The target was a SnoaL-like domain-containing protein from Actinomycetes, possibly a single domain of the full protein. Its site was made mostly of helices and loops, with charged and hydrophobic side chains side by side. The binder was a nanobody, numbered here sequentially rather than by an antibody scheme. All structures were predicted and all binding outcomes inferred from them, with nothing measured.

Target sequence: MTTETVRSDHHHHHHHHHLAITTFVSRFFRSLDVGKIDEAWAREYFTEDVRERTPIGDSEGRDAVLRHTVEALGRFARTQHMATDVVSEVTEGGAAAVVSCNALMTHVHHDGTVFTVGGHCRTELRRTPDGWRIRDTAVEVIWTQGRPPAGVGGQAE

Starting nanobody: QLQLVESGGGLVQAGGSLRLSCTASGRIALAGWFRQGPGKEREFVALIGSNSRITYYADSVKGRFTISRDNAKNTLYLQMNSLKSEDTAVYYCAASTGLRLPSDGFDYWGKGTRVTVSS

Predicted starting complex, target first:
Amino acid sequence: MTTETVRSDHHHHHHHHHLAITTFVSRFFRSLDVGKIDEAWAREYFTEDVRERTPIGDSEGRDAVLRHTVEALGRFARTQHMATDVVSEVTEGGAAAVVSCNALMTHVHHDGTVFTVGGHCRTELRRTPDGWRIRDTAVEVIWTQGRPPAGVGGQAE
Amino acid sequence: QLQLVESGGGLVQAGGSLRLSCTASGRIALAGWFRQGPGKEREFVALIGSNSRITYYADSVKGRFTISRDNAKNTLYLQMNSLKSEDTAVYYCAASTGLRLPSDGFDYWGKGTRVTVSS
Repeated sequence: MTTETVRSDHHHHHHHHHLAITTFVSRFFRSLDVGKIDEAWAREYFTEDVRERTPIGDSEGRDAVLRHTVEALGRFARTQHMATDVVSEVTEGGAAAVVSCNALMTHVHHDGTVFTVGGHCRTELRRTPDGWRIRDTAVEVIWTQGRPPAGVGGQAE
Repeated sequence: QLQLVESGGGLVQAGGSLRLSCTASGRIALAGWFRQGPGKEREFVALIGSNSRITYYADSVKGRFTISRDNAKNTLYLQMNSLKSEDTAVYYCAASTGLRLPSDGFDYWGKGTRVTVSS
């Protein structure tokens, strides 16, 4: 009975990183809806060389991701982003991870009507001295409901 | 039709400060400031979302300029500190009512307010 004793590297390694990655994903999704989205937010969640692919455009570099996020989210009165079914695989001896999740992303227009996106996120994380950061991420739209903003997903308006 | 009216421009010494305001005739969503210097193309300065917590700045103004808004008054602000001669421009307020991505293509624009920074 030595539960506090470090077990084999693979068991302790996977358990510890998986919990941290799930917490990171949860914090990131909440950060889209609550708190500031600015340069400090971008440094907290993304590597400098991040690449992001979404239905409304691609961004390379942390500054471009920040601008894209401000433009994408700033037009709504409110949003709610929820991540579920987080699956992660730690790679490169703990230096990186590949993460996937389902996402439910709800947007409230200023007139009170709602636009909702059900999607799938695939993300590569890098471990830094200050924690995990997003290095690469892509969102695939599975379904939508409600009135989209113009230009979303390349759909006709 | 949404109308935007800027105010607060003027002559200021280098190193000084100035606060611009933009009053909208109705509700605005994504909003921002742009500027056009003498002989130059109009350039982006700052963006703010419907939620005042969502902001983005051009590199040339980071740390010196602060965008803010008061939604109860339908008013957008730009606080400009540590002004440089390069900041001399006509400053334009721009806004969206929510449905289009702006790529310098905001639906509504003010007529601008002139800022002159003397050395």

Each mutant was made from, and compared with, the best design so far. A swap was carried forward only where noted.

## L30H

L30H replaced a leucine in the nanobody's first binding loop, CDR1, that lay against target Gly74 and Arg75. With this swap, the predicted complex seemed more loosely bound. The mutant could not be placed reliably on the target, so its contacts were unknown. A flat, polar ring may fit poorly where leucine had offered a nonpolar surface.

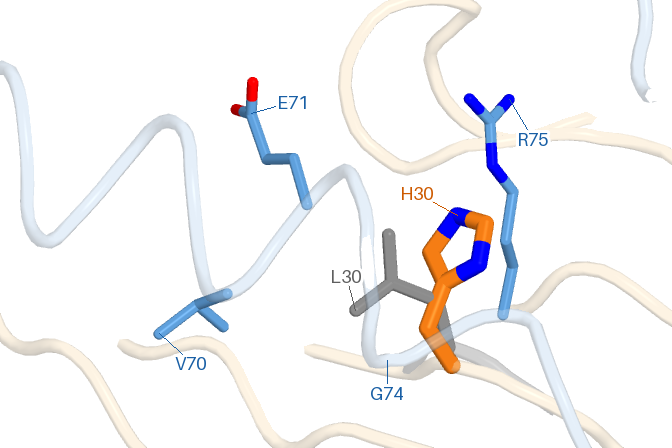
L30H overlaid on the earlier pose, with the old side chain gray, the new one orange, and target residues including Gly74 and Arg75 blue. In every panel, a dashed line is a polar contact in that particular model; a bond that most other predictions lack is treated as absent in the text.

## R53H

In CDR2, R53H changed an arginine that touched target Gly35 and shared a backbone hydrogen bond with target Ile37. Under this swap, predicted binding was worse. No dependable pose emerged. Histidine can make the same backbone bond, so the loss probably reflected arginine's reach or charge.

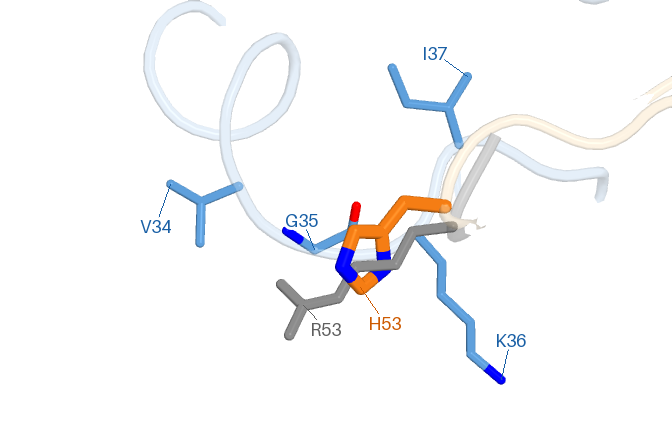
R53H laid onto the earlier pose, beside target Val34 through Ile37.

## T55K

T55K altered another CDR2 residue whose backbone was hydrogen-bonded to that of target Ile37. For modelled binding, the swap was detrimental. The nanobody's placement became uncertain. Threonine favors an extended backbone, and a long, flexible lysine may have supported the pairing less well.

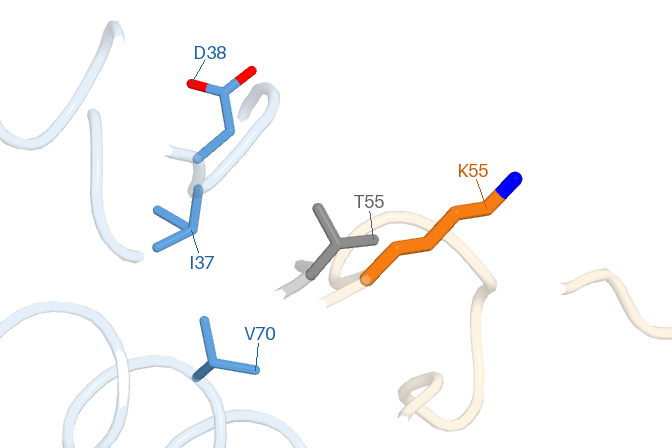
T55K near target Ile37, Asp38 and Val70.

## L30R

L30R put a positive charge in place of the leucine covering target Gly74 and Arg75. With arginine there, the modelled complex seemed less tightly bound. There was no trustworthy pose to inspect. Losing leucine's nonpolar fit was again a plausible cause, perhaps compounded by repulsion from target Arg75.

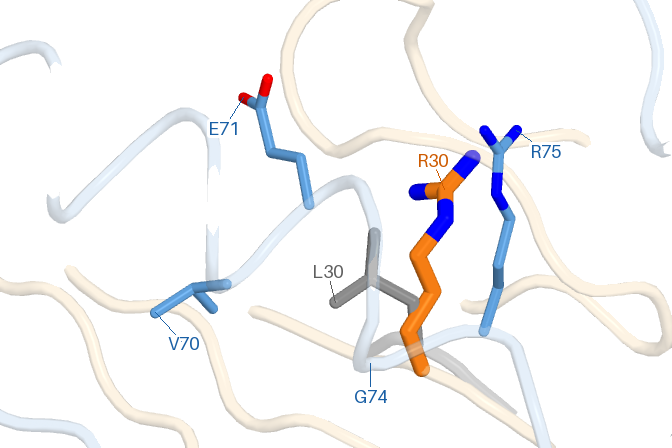
L30R superimposed on the earlier pose, with target Glu71, Gly74 and Arg75.

## G49L

G49L added a side chain at the start of CDR2, where glycine only grazed target Gly74. Computed binding was worse, and the arrangement of the complex was left in doubt. Leucine may have crowded the neighboring nanobody Ser50, which had hydrogen-bonded to target Gly74, Phe76 and His110.

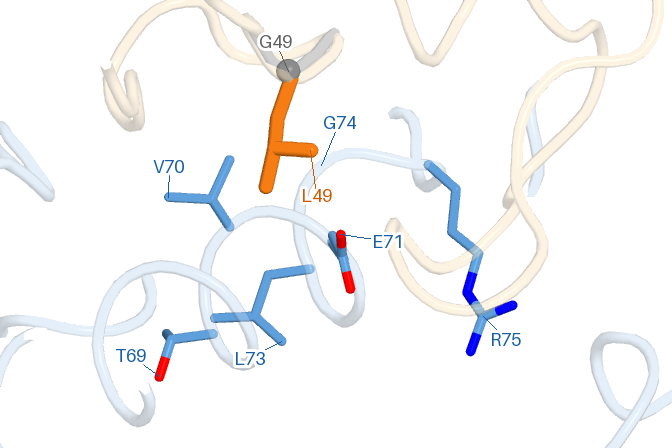
G49L placed on the earlier pose, near target Val70, Leu73 and Gly74.

## L30F

L30F exchanged the leucine over target Gly74 and Arg75 for a larger hydrophobic residue. The swap was predicted to be detrimental to binding. It gave no reliable contacts, but suggested that hydrophobicity alone was not enough and that leucine's size and shape mattered too.

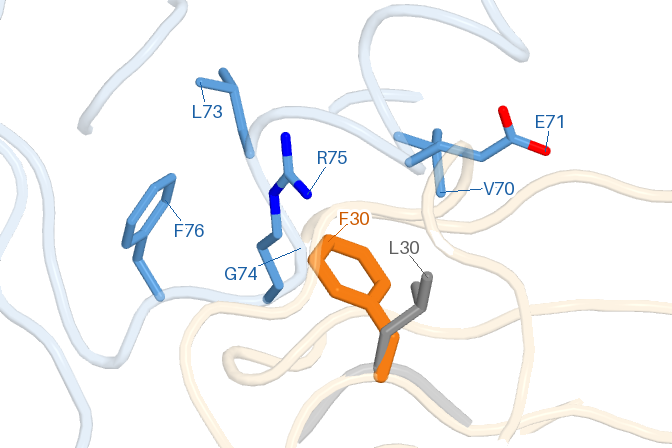
L30F overlaid on the earlier pose, alongside target Leu73 through Phe76.

## T55V

T55V replaced the hydroxyl with a methyl group on the threonine paired with target Ile37. With valine, the predicted complex seemed more weakly held, and it had no convincing pose. Valine keeps threonine's branched shape and its liking for an extended backbone. The hydroxyl, missing from lysine as well, was therefore the likelier explanation, although it had no evident partner on the target.

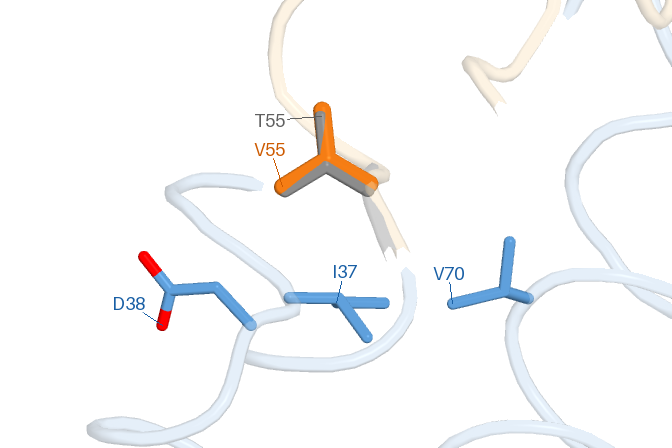
T55V beside target Ile37, Asp38 and Val70.

## T97R

In CDR3, T97R lengthened a residue that just brushed target His110. Under this swap, predicted binding was essentially unaffected, and threonine stayed. Arginine made the same glancing contact, apparently finding no useful partner for its charge.

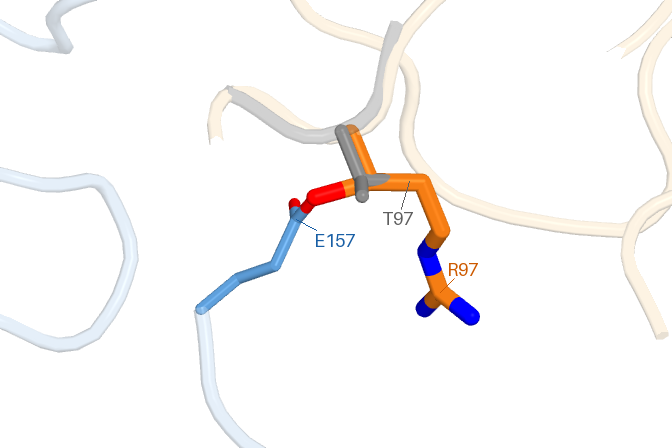
T97R shown with target Glu157.

## S96D

S96D introduced a negative charge at a CDR3 serine that had no consistent contact with the target. For predicted binding, the swap was strongly beneficial, and this mutant became the best design so far.

The new Asp96 formed a salt bridge with target Arg75. In the starting design, nanobody Ala29, Leu30 and Leu101 had leaned on that arginine without offering it a countercharge. Supplying one probably accounted for the gain.

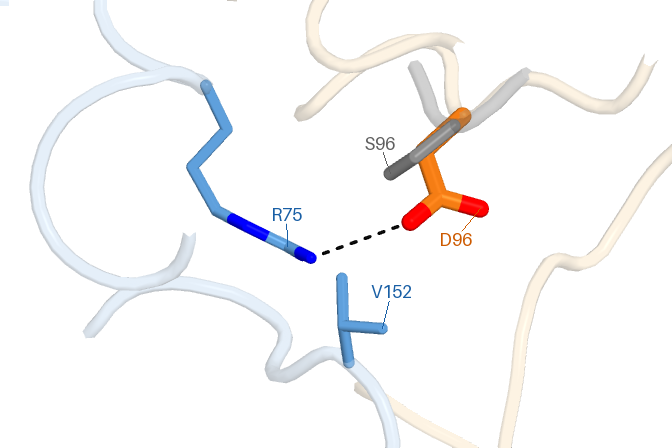
S96D with target Arg75 and Val152.

## L101T

L101T shortened a CDR3 leucine that, in the design carrying Asp96, only skimmed target Ala150. With threonine, the modelled complex seemed more tightly bound, and the swap was carried forward alongside S96D. Thr101 settled against target Ala150, suggesting that a smaller, more polar side chain sat more comfortably beside this loop.

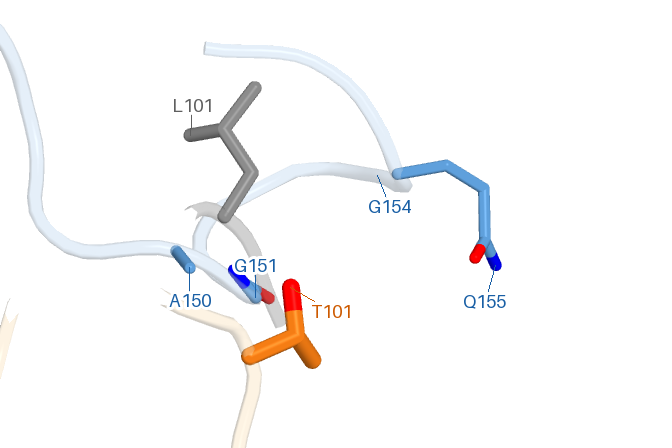
L101T near target Ala150 and Gly151, with the old binder laid onto the new pose.

## R53Y

R53Y replaced an arginine that by now lay along target Asp33, Val34 and Gly35 and hydrogen-bonded to the backbone of Leu32, Asp33, Gly35 and Ile37. Under this swap, computed binding was worse.

Tyrosine kept the backbone bond to target Ile37 and rested on Lys36, but made none of the other contacts. Nanobody Ile54 also lost its contact with target Leu73. Arginine's tip can donate hydrogen bonds to several carbonyls at once, which probably explains why neither tyrosine nor histidine could stand in.

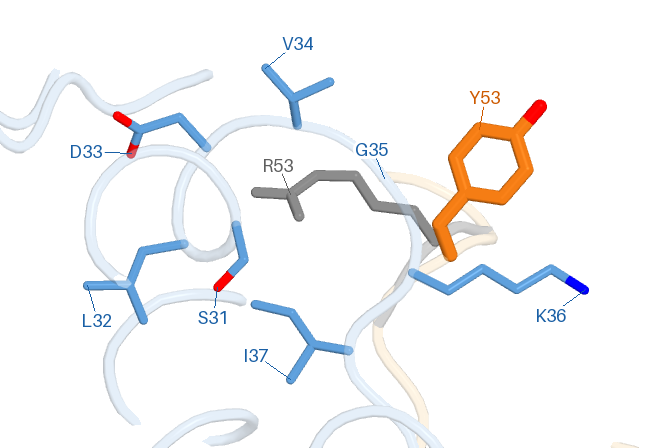
R53Y beside the target stretch from Ser31 to Ile37.

## G49H

G49H placed a ring at the glycine that lightly touched target Gly74. For modelled binding, this was severely detrimental. No credible pose remained. Since both leucine and histidine fared badly, the position probably lacked room for bulk or needed glycine's backbone freedom.

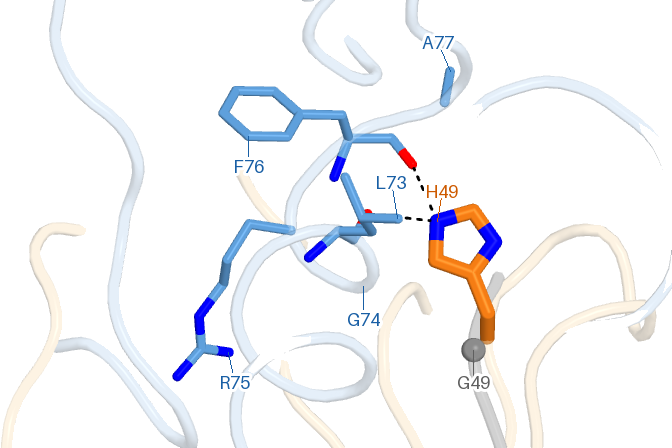
G49H with target Leu73 through Ala77.

## R100A

R100A trimmed a CDR3 arginine that had no lasting contact with the target. The predicted complex seemed about as tightly bound as before, and the swap was not kept. Alanine grazed target Ala150, while nanobody Arg27 lost its hydrogen bond to the backbone of target His110. Neither that bond nor the Arg100 side chain appeared essential.

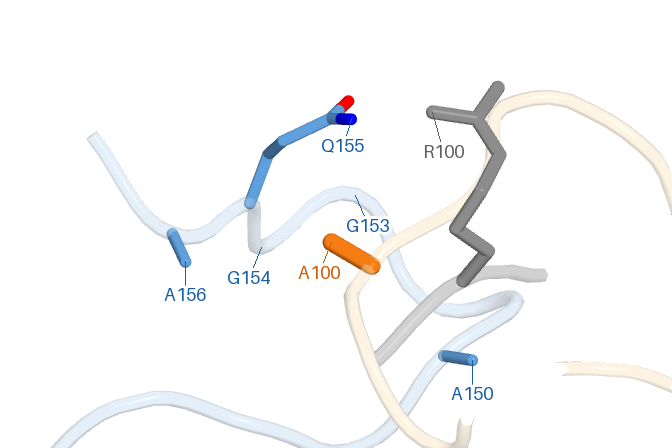
R100A near target Ala150 and Gly153 through Ala156.

## L47R

L47R changed a framework leucine just before CDR2 that rested on target Val70 and Glu71. Under this swap, predicted binding was far worse.

Arginine kept both contacts and even added a salt bridge to target Glu71, while nanobody Phe44 came away from target Arg67. These changes hardly explained so large a drop. Partly burying a charge beside the hydrophobic target Val70 may have cost more than the bridge returned.

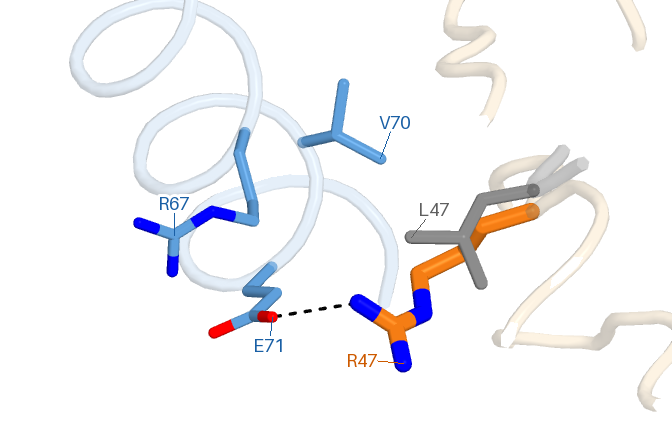
L47R with target Arg67, Val70 and Glu71.

## A29L

A29L enlarged a CDR1 alanine that sat against target Arg75. The swap was detrimental to computed binding. Leucine kept that contact and reached target His110, but nanobody Phe44 again lost touch with target Arg67. The extra bulk may have shifted the nanobody, gaining a local contact at the expense of the wider fit.

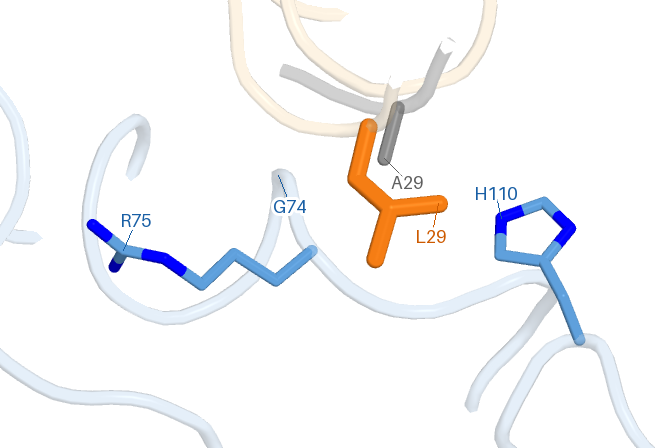
A29L beside target Gly74, Arg75 and His110.

## L30N

L30N put a polar amide in place of the leucine, which now touched target Glu71 as well as Gly74 and Arg75. With asparagine, the modelled complex seemed much more loosely bound. Its pose was too uncertain to interpret. Asparagine branches much as leucine does, so the result pointed to a need for nonpolar surface as well as shape.

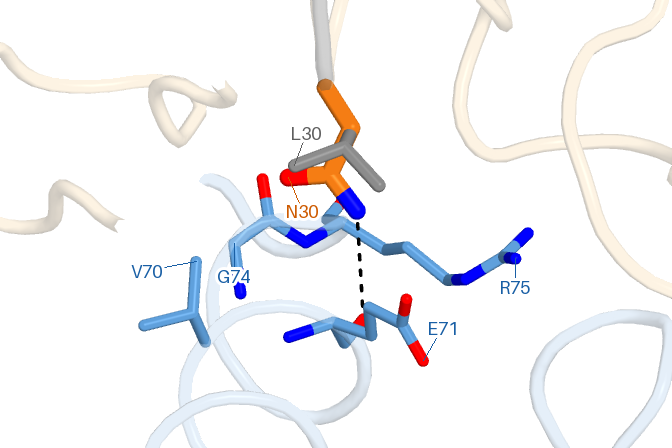
L30N with target Val70, Glu71, Gly74 and Arg75.

## S52N

S52N changed a CDR2 serine that made no regular contact with the target. Under this swap, predicted binding was better, and it was carried forward. Asparagine had no steady partner on the target either, so the contacts did not explain the gain. An effect on the loop's own shape was one possibility.

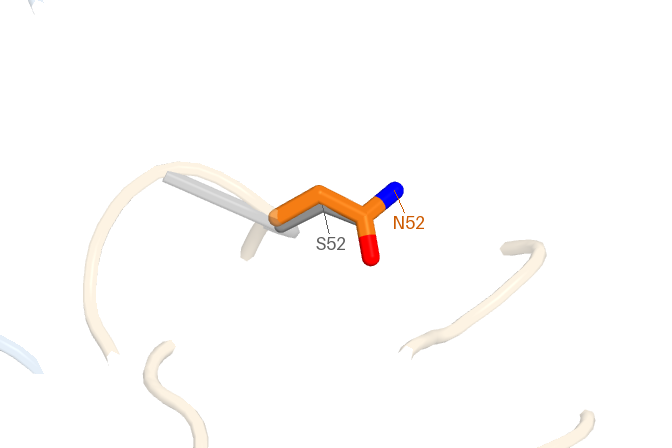
S52N, with no target residue near enough to be drawn.

## The resulting design

The best design overall carried S52N, S96D and L101T, and was predicted to bind far better than the starting nanobody. Its interface was modelled with confidence and retained the salt bridge to target Arg75. The contact with target Ala150 now came from nanobody Pro102, so Thr101 may have helped partly by positioning CDR3.

Final nanobody: QLQLVESGGGLVQAGGSLRLSCTASGRIALAGWFRQGPGKEREFVALIGSNNRITYYADSVKGRFTISRDNAKNTLYLQMNSLKSEDTAVYYCAADTGLRTPSDGFDYWGKGTRVTVSS

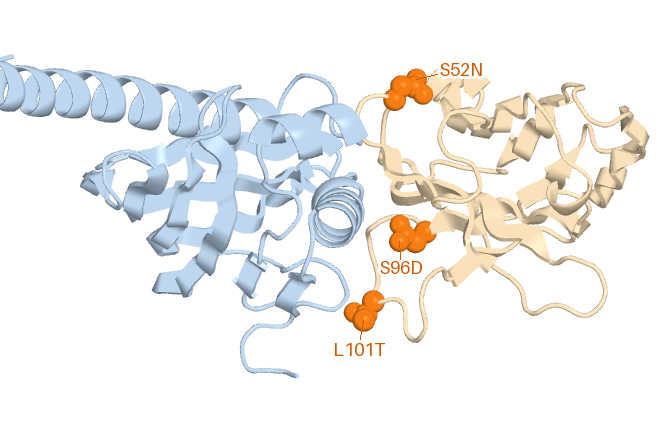
The whole final complex, with the target pale blue, the nanobody pale orange, and the side chains changed by S52N, S96D and L101T as orange spheres.

## What the target asked of a binder

The predictions favored close nonpolar packing along target Val70 to Arg75, provided by leucines at nanobody positions 30 and 47, with an aspartate at 96 to pair with Arg75. In CDR2, they preferred arginine at 53 to engage the target's backbone and threonine at 55 beside target Ile37. Asparagine at 52 and threonine at 101 also helped, for less certain reasons. Nanobody Ser50, Ile54, Tyr56 and Lys62 supplied further contacts, including a hydrogen bond and a salt bridge from the latter two to target Asp63, but were never varied.

The predictions disfavored bulk in place of nanobody Ala29 or Gly49, polar, charged or aromatic replacements for Leu30, rings at 53, and lysine or valine at 55. The swaps tried at 97 and 100 made little difference. Added charge was favored where a previously idle position could reach target Arg75, but not where it replaced the hydrophobic nanobody Leu47, even though a salt bridge formed in both cases.